Biochemist: The target is an anti-sigma factor antagonist from Nocardia: MSSESAPRALEVEVRSAEGTVVVTVHGEIDMASAPRLQSALDEALRDTPAAVVVDMSNVGFLGSAGLSVLLAASEATGSGGLRVVPSDAARRPIEVTALDRLLTVCDSVEAALAVDETQAPS

The starting design is a 70-residue minibinder: SPENARLFQKAKDLYEELLAKPDDGPEKIEAKFYAIDKIDIIEDMRANGSSRLEEFLEIIIELLEEELAQ

Folding the sequences together gives this model.
């Protein structure tokens, strides 16, 4: 039996430009709200974009359910295809779980959008 | 796969070794606290058949071995 928590005001917006989809997230990503993030990433992947940027710069909490959603999306887009822009609050759980070694973490949406055009990873 | 099972068991063994050490500072306490999140992620990757599981297990083992060497 699990405790239910109040619904979270997780807002997710999806936009696309030039083969890249930007998923902008506001609020908290926990077990109750993670399915909404999953649905948005499923939508973002529908047209097989070259990259997906997850802008979490305004996310106040990122739990393990959200981390699992990000990993699944990363696998669906291939290596380097999912790029995340964390808030301070989201960055810490990514780093302490070592997922920063599996995910492409960027300091800004601008940096995340530039990854394919200006960098050629070896 | 047999390799993933071996790596997972090794990670669990190292994690239990870390838990047995004294809580000698905030970094040790934090490492123990976030181990639950790492296990949750590994279990989800296993359930989903993740192609990144071996890579993640090797990273986790390396980090645990470094922590235990301190």
């Amino acid at each position: 039996m699990s405790s239910e928590s109040a619904p979270r005001a997780l807002e997710v917006e999806v936009r696309s430009a030039e083969g890249t989809v930007v998923v902008t997230v506001h609020g908290e990503i926990d077990m109750a709200s993670a399915p909404r993030l999953q649905s948005a990433l499923d939508e973002a992947l529908r047209d097989t974009p070259a990259a997906v940027v997850v802008d979490m710069s305004n996310v106040g909490f990122l739990g393990s359910a959200g981390l699992s959603v990000l990993l699944a999306a990363s696998e669906a887009t291939g290596s380097g295809g999912l790029r995340v822009v964390p808030s301070d609050a989201a960055r810490r759980p990514i780093e302490v779980t070592a997922l920063d070694r599996l995910l492409t973490v960027c300091d800004s949406v601008e940096a995340a959008l530039a990854v394919d055009e200006t960098q050629a990873p070896s | 796969s047999p390799e993933n099972a071996r790596l997972f068991q090794k990670a669990k063994d190292l994690y239990e070794e870390l838990l047995a050490k004294p809580d000698d500072g905030p970094e040790k306490i934090e490492a123990k606290f976030y181990a639950i999140d790492k296990i949750d992620i590994i279990e989800d990757m296993r359930a989903n058949g993740s192609s990144r599981l071996e890579e993640f297990l090797e990273i986790i083992i390396e980090l645990l071995e470094e922590e235990l060497a301190q």

Where do they meet?

Structural biologist: At a mostly helical site. The target's L67, L71, P93, V96, T97, L99 and L102 form a largely nonpolar patch, accompanied by polar S64 and S68 and charged E75, R92 and R101. The binder covers it mainly with helices 2 and 3. All structures here are predicted, and every change in binding is a computational estimate rather than a measurement.

Biochemist: What does the binder mutation F56Y do?

Structural biologist: F56, on helix 3, rests against the target's A98, L99 and L102. With tyrosine, the design ranks higher. Y56 keeps the leucine contacts and hydrogen-bonds to the target's T97 backbone, probably adding a polar anchor at little cost in packing. The binder's Y34 and D37 also gain contacts with the target's P93 and S64, respectively. This becomes the parent sequence, the best so far, on which the next design is built.

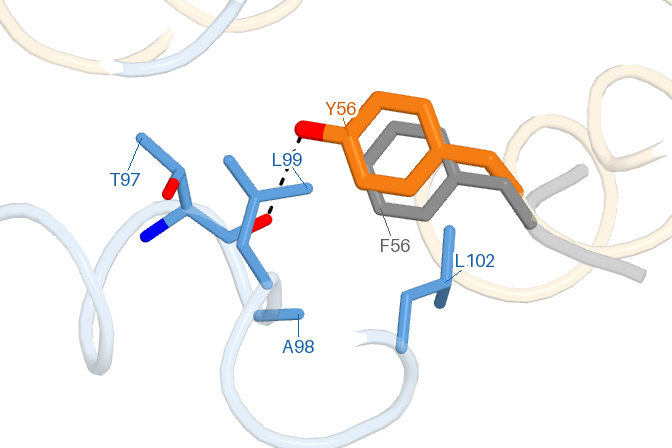
F56Y beside target T97, A98, L99 and L102, with the old side chain gray, the new one orange and target residues blue. Dashes in these pictures mark polar contacts in a single prediction; the text follows the consensus of the predictions, so the two can differ.

Biochemist: What about N48R, on helix 2?

Structural biologist: N48 has no lasting contact with the target. The predicted effect is positive, and the mutation is kept. Arginine reaches the target's A72 and forms a salt bridge with E75. Its length and charge seem to suit this acidic spot. Elsewhere, the binder's D40 gains a hydrogen bond to target S64, while its D44 loses one to S68.

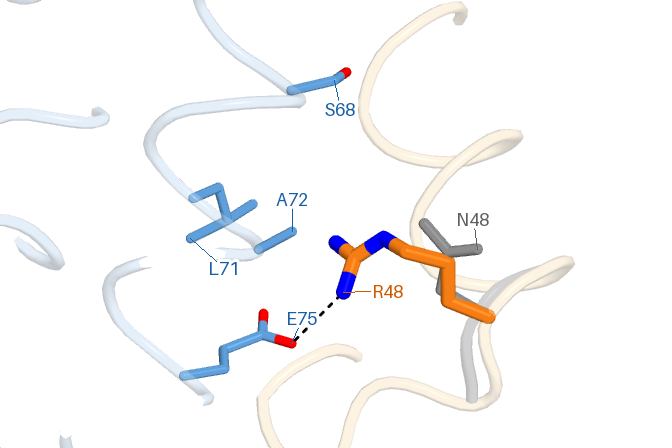
N48R with target S68, L71, A72 and E75.

Biochemist: And I41F?

Structural biologist: I41, on helix 2, nestles against the target's L67, T97 and L99. The mutant is a poorer predicted binder, so isoleucine stays. The ring touches L67, S68 and L99, but the binder's Y34 loses target P93, and its D37 and D40 lose S64. The extra bulk may shift helix 2.

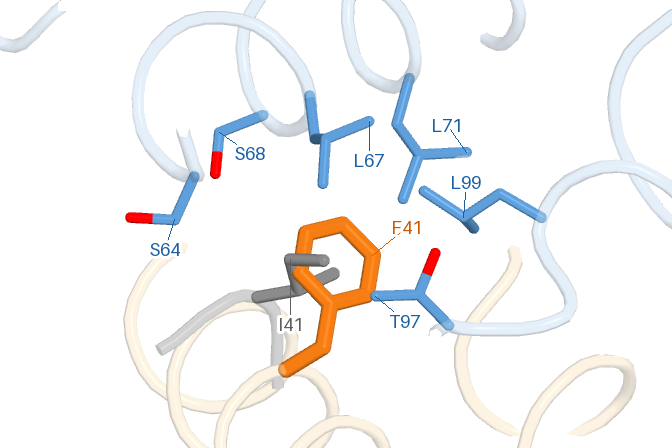
I41F among target S64, L67, S68, L71, T97 and L99.

Biochemist: How do R52L and L63E fare together?

Structural biologist: Both are on helix 3. R52 lies against the target's E75 and L102 and hydrogen-bonds to the L102 backbone, while L63 only grazes target A98 and R101. The design ranks about the same, and the parent sequence stands. L52 retains only E75, and E63 brushes V96 and A98. A new hydrogen bond from the binder's S51 backbone to E75 may offset the losses, or the arginine may contribute little.

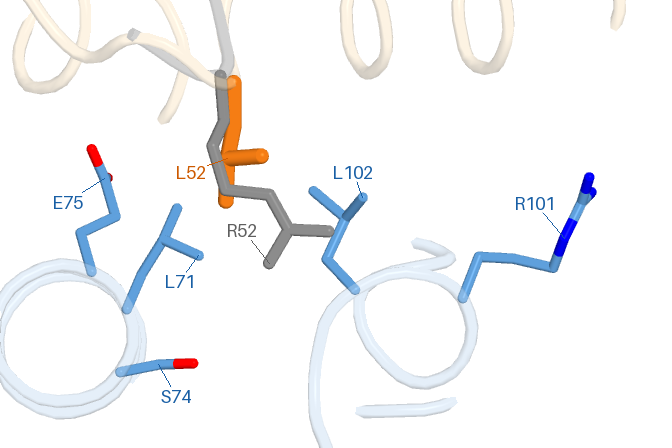
R52L near target L71, S74, E75, R101 and L102.

Biochemist: What happens with I41W?

Structural biologist: This again replaces the isoleucine touching target L67, T97 and L99. The design is expected to be a far weaker binder and is dropped. Tryptophan spreads across the target's S64, L67, S68, L71 and L99, but the binder's D37 and D40 lose S64, and its D44 loses S68. A large side chain can apparently make contacts of its own while prying its neighbours away.

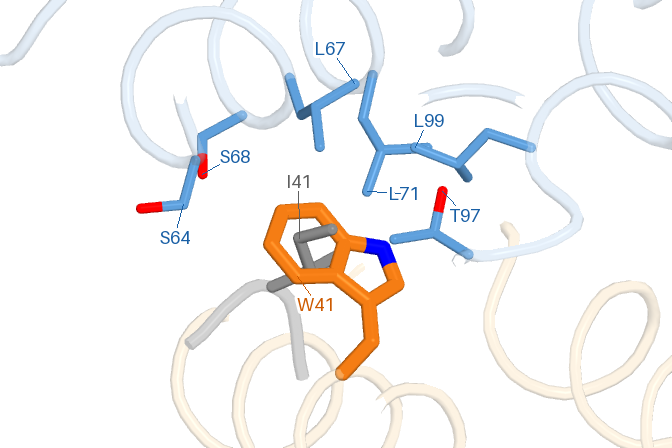
I41W with target S64, L67, S68, L71, T97 and L99.

Biochemist: And M45Y?

Structural biologist: M45, on helix 2, leans on the target's L71. Tyrosine ranks far lower, so methionine remains. The variant cannot be placed reliably on the target, leaving its contacts unknown. Perhaps a rigid ring does not fit where a flexible chain does.

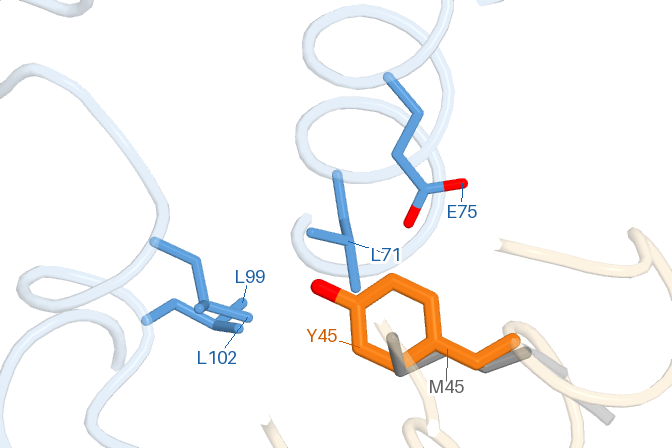
M45Y laid onto the earlier design's pose, near target L71, E75, L99 and L102.

Biochemist: What does K38M do?

Structural biologist: K38, also on helix 2, touches the target's T97. The mutant is a better predicted binder and becomes the parent sequence. Methionine touches the same residue, so the contacts alone don't explain the gain. It may offer similar reach without the cost of partly burying a charge.

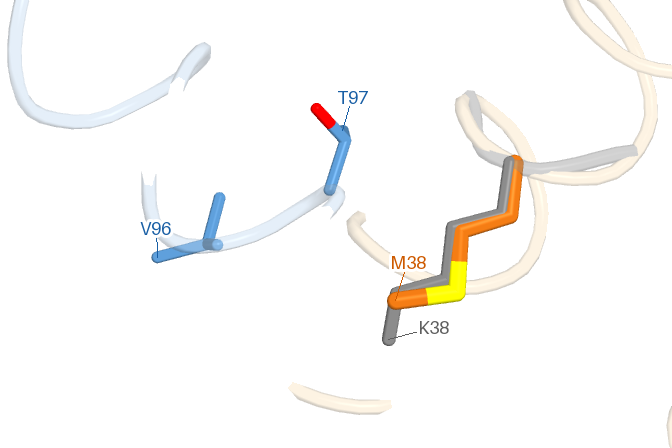
K38M beside target V96 and T97.

Biochemist: And M38L at the same position?

Structural biologist: That replaces the methionine resting on target T97. The predicted effect is negative, and M38 stays. Leucine still meets T97, but the binder's I41 loses target L99. Being nonpolar is evidently not the whole requirement, and a branched chain may fit less comfortably.

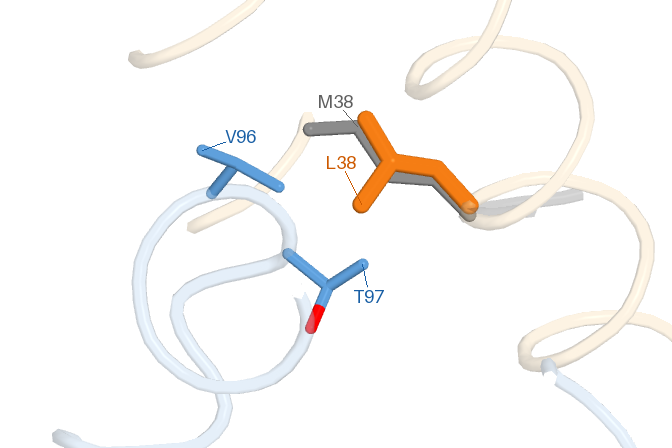
M38L beside target V96 and T97.

Biochemist: What about Y34H with I41V?

Structural biologist: In the parent sequence, Y34 on helix 2 touches the target's V96, and I41 meets L67, T97 and L99. The pair ranks higher, and both mutations carry forward. H34 keeps V96, while V41 keeps L67 and L99. A smaller residue at 41 may let the helix settle, consistent with the results for the large rings, but neither mutation can be credited alone.

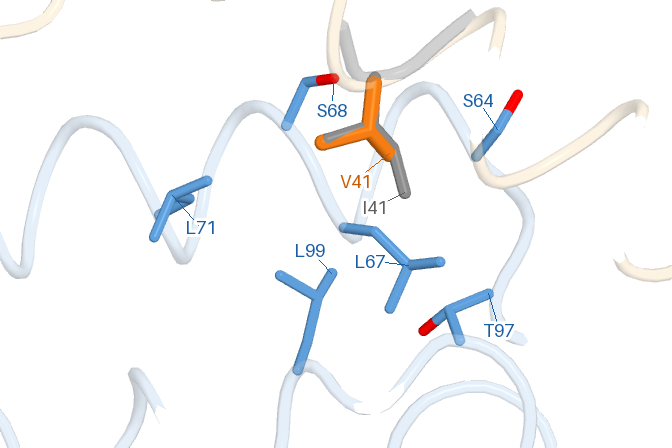
I41V among target S64, L67, S68, L71, T97 and L99.

Biochemist: How does the combination of H34Y, I36K and L68V do?

Structural biologist: H34 touches target V96, whereas the binder's I36 on helix 2 and L68 on helix 3 make no consistent contact. This design is expected to be a stronger binder and is the new parent sequence. The restored tyrosine now lies across the target's R92, P93, V96 and T97, while K36 and V68 remain outside the interface. Broader packing is a plausible cause, although the other mutations could contribute indirectly.

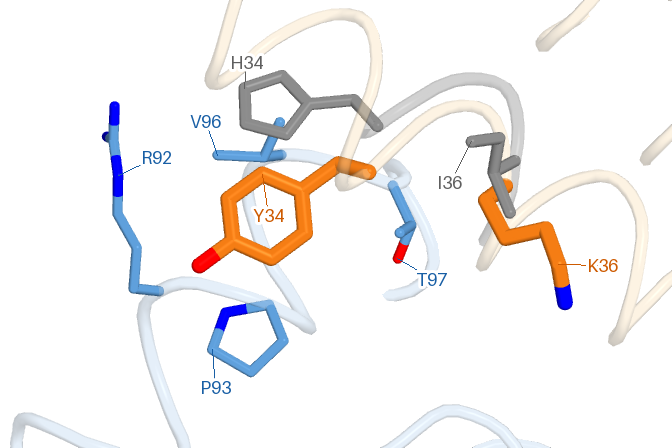
H34Y and I36K, with target R92, P93, V96 and T97.

Biochemist: And Y34Q?

Structural biologist: Y34 spans that target stretch of R92, P93, V96 and T97. Glutamine makes a poorer predicted binder and is not kept. It touches only V96, which suggests that the broad aromatic face matters.

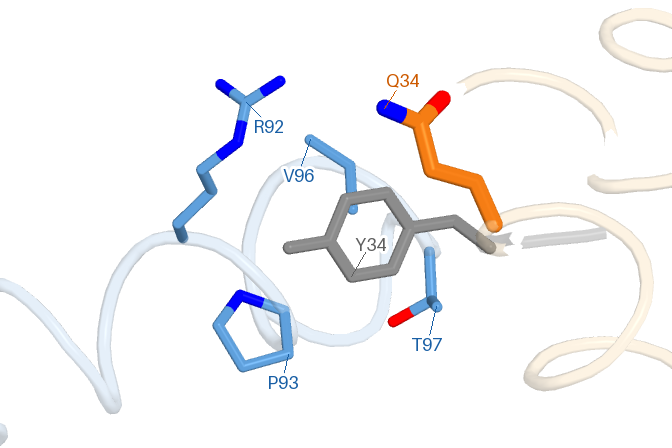
Y34Q against target R92, P93, V96 and T97.

Biochemist: What comes of D40E with R52S?

Structural biologist: D40, on helix 2, touches and hydrogen-bonds to target S64, and R52 engages E75 and L102. The predicted effect is neutral, so neither is adopted. E40 preserves the S64 interactions, while S52 hardly reaches E75. The arginine again looks dispensable, unless the accompanying mutation compensates.

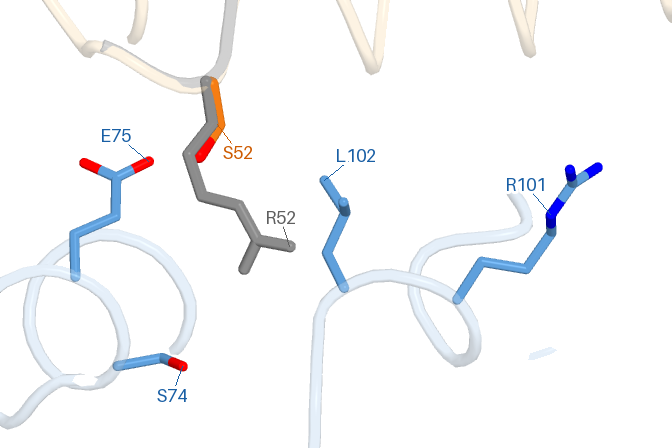
R52S near target S74, E75, R101 and L102.

Biochemist: And M38V with R52F?

Structural biologist: M38 sits on the target's T97, and R52 on E75 and L102. The design ranks lower, leaving the parent sequence unchanged. V38 still touches T97. F52 loses the backbone hydrogen bond to L102 but covers target L71, S74, E75 and L102. The binder's S51 also gains hydrogen bonds to E75, and its E30 reaches target V96. These added contacts don't explain the decline. Given the leucine result, I suspect branching at 38, but the effects cannot be separated.

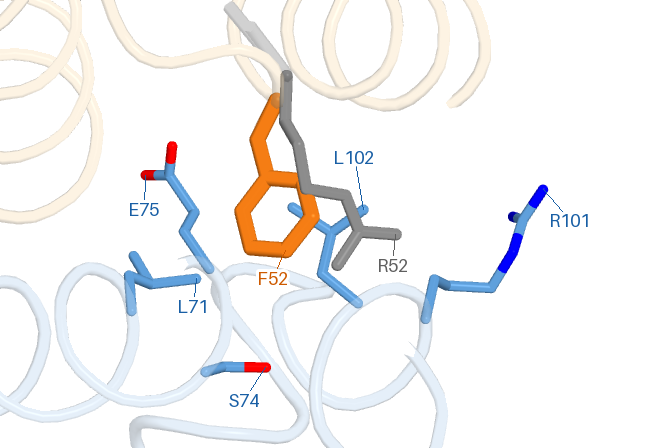
R52F with target L71, S74, E75, R101 and L102.

Biochemist: What does D37A do?

Structural biologist: D37, on helix 2, rests against the target's S64. Predicted binding is essentially unchanged, and aspartate stays. Alanine only skims S64 and T97, so the original contact probably adds little.

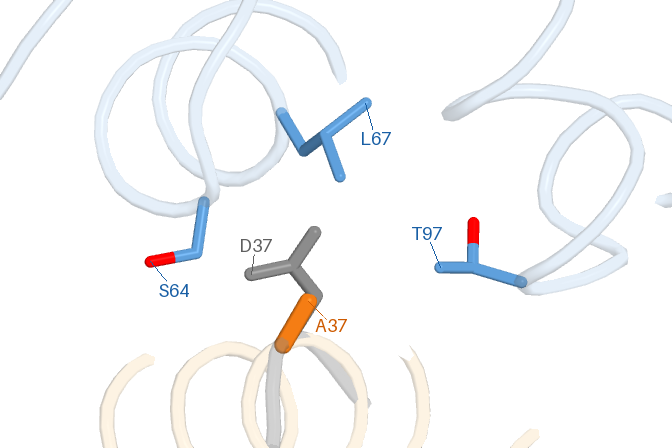
D37A near target S64, L67 and T97.

Biochemist: How about Y34K?

Structural biologist: It replaces the ring covering target R92, P93, V96 and T97. The predicted effect is strongly negative, so tyrosine is retained. Lysine, like glutamine, reaches only V96. Its positive charge near the target's R92 may account for the larger penalty.

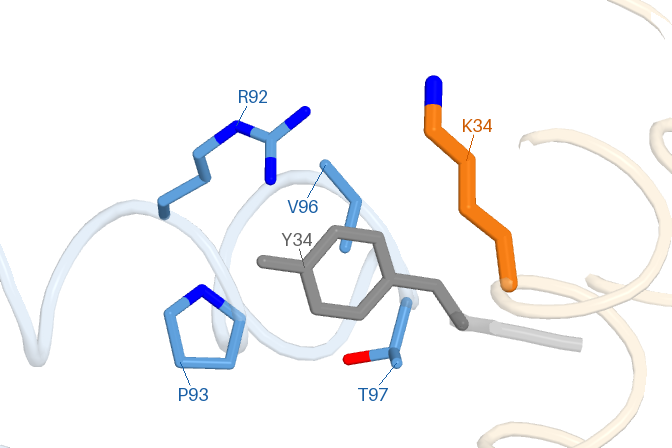
Y34K against target R92, P93, V96 and T97.

Biochemist: And D40N?

Structural biologist: D40 lies against target S64 and hydrogen-bonds to it. The design ranks about level with the parent sequence and is not carried forward. Asparagine keeps both interactions, suggesting that the negative charge is unnecessary.

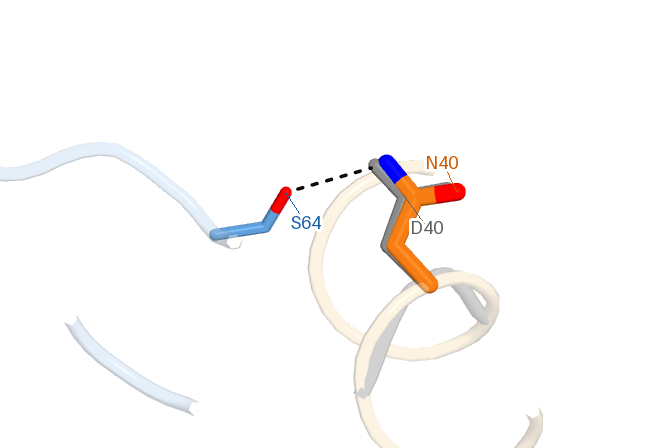
D40N beside target S64.

Biochemist: Which design ranks highest overall?

Structural biologist: The one carrying I36K, K38M, I41V, N48R, F56Y and L68V. It is a far better predicted binder than the start, and its interface is modelled with confidence.

Its sequence is: SPENARLFQKAKDLYEELLAKPDDGPEKIEAKFYAKDMIDVIEDMRARGSSRLEEYLEIIIELLEEEVAQ

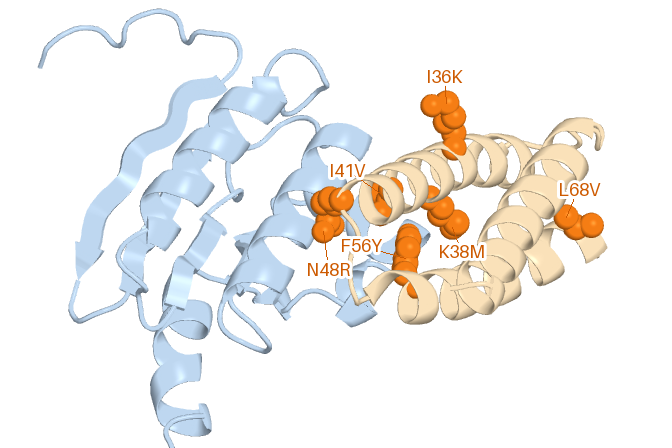
The whole final complex, with the target pale blue, the binder pale orange and side chains that differ from the start as orange spheres.

Biochemist: So what does this target want from a binder?

Structural biologist: The predictions favor a closely fitted nonpolar face on helix 2. That means tyrosine at 34 across the target's R92, P93, V96 and T97, methionine at 38 against T97, a compact aliphatic residue such as valine at 41 against L67 and L99, and methionine at 45 against L71.

They also favor well-placed polar groups: tyrosine at binder position 56, which reaches the target's T97 backbone while covering L99 and L102, and arginine at 48, paired with E75. The binder's E30, D44, S50, E55 and I59 touch the target too, but their importance is untested. Binder positions 37 and 40 appear tolerant, as does 52, though it changes only alongside other mutations.

The substitutions to avoid, according to the predictions, are large rings at 41, tyrosine at 45, glutamine and especially lysine at 34, and leucine or possibly valine at 38. A side chain that fits and leaves its neighbours in place seems to serve this site better than one that simply touches more of it.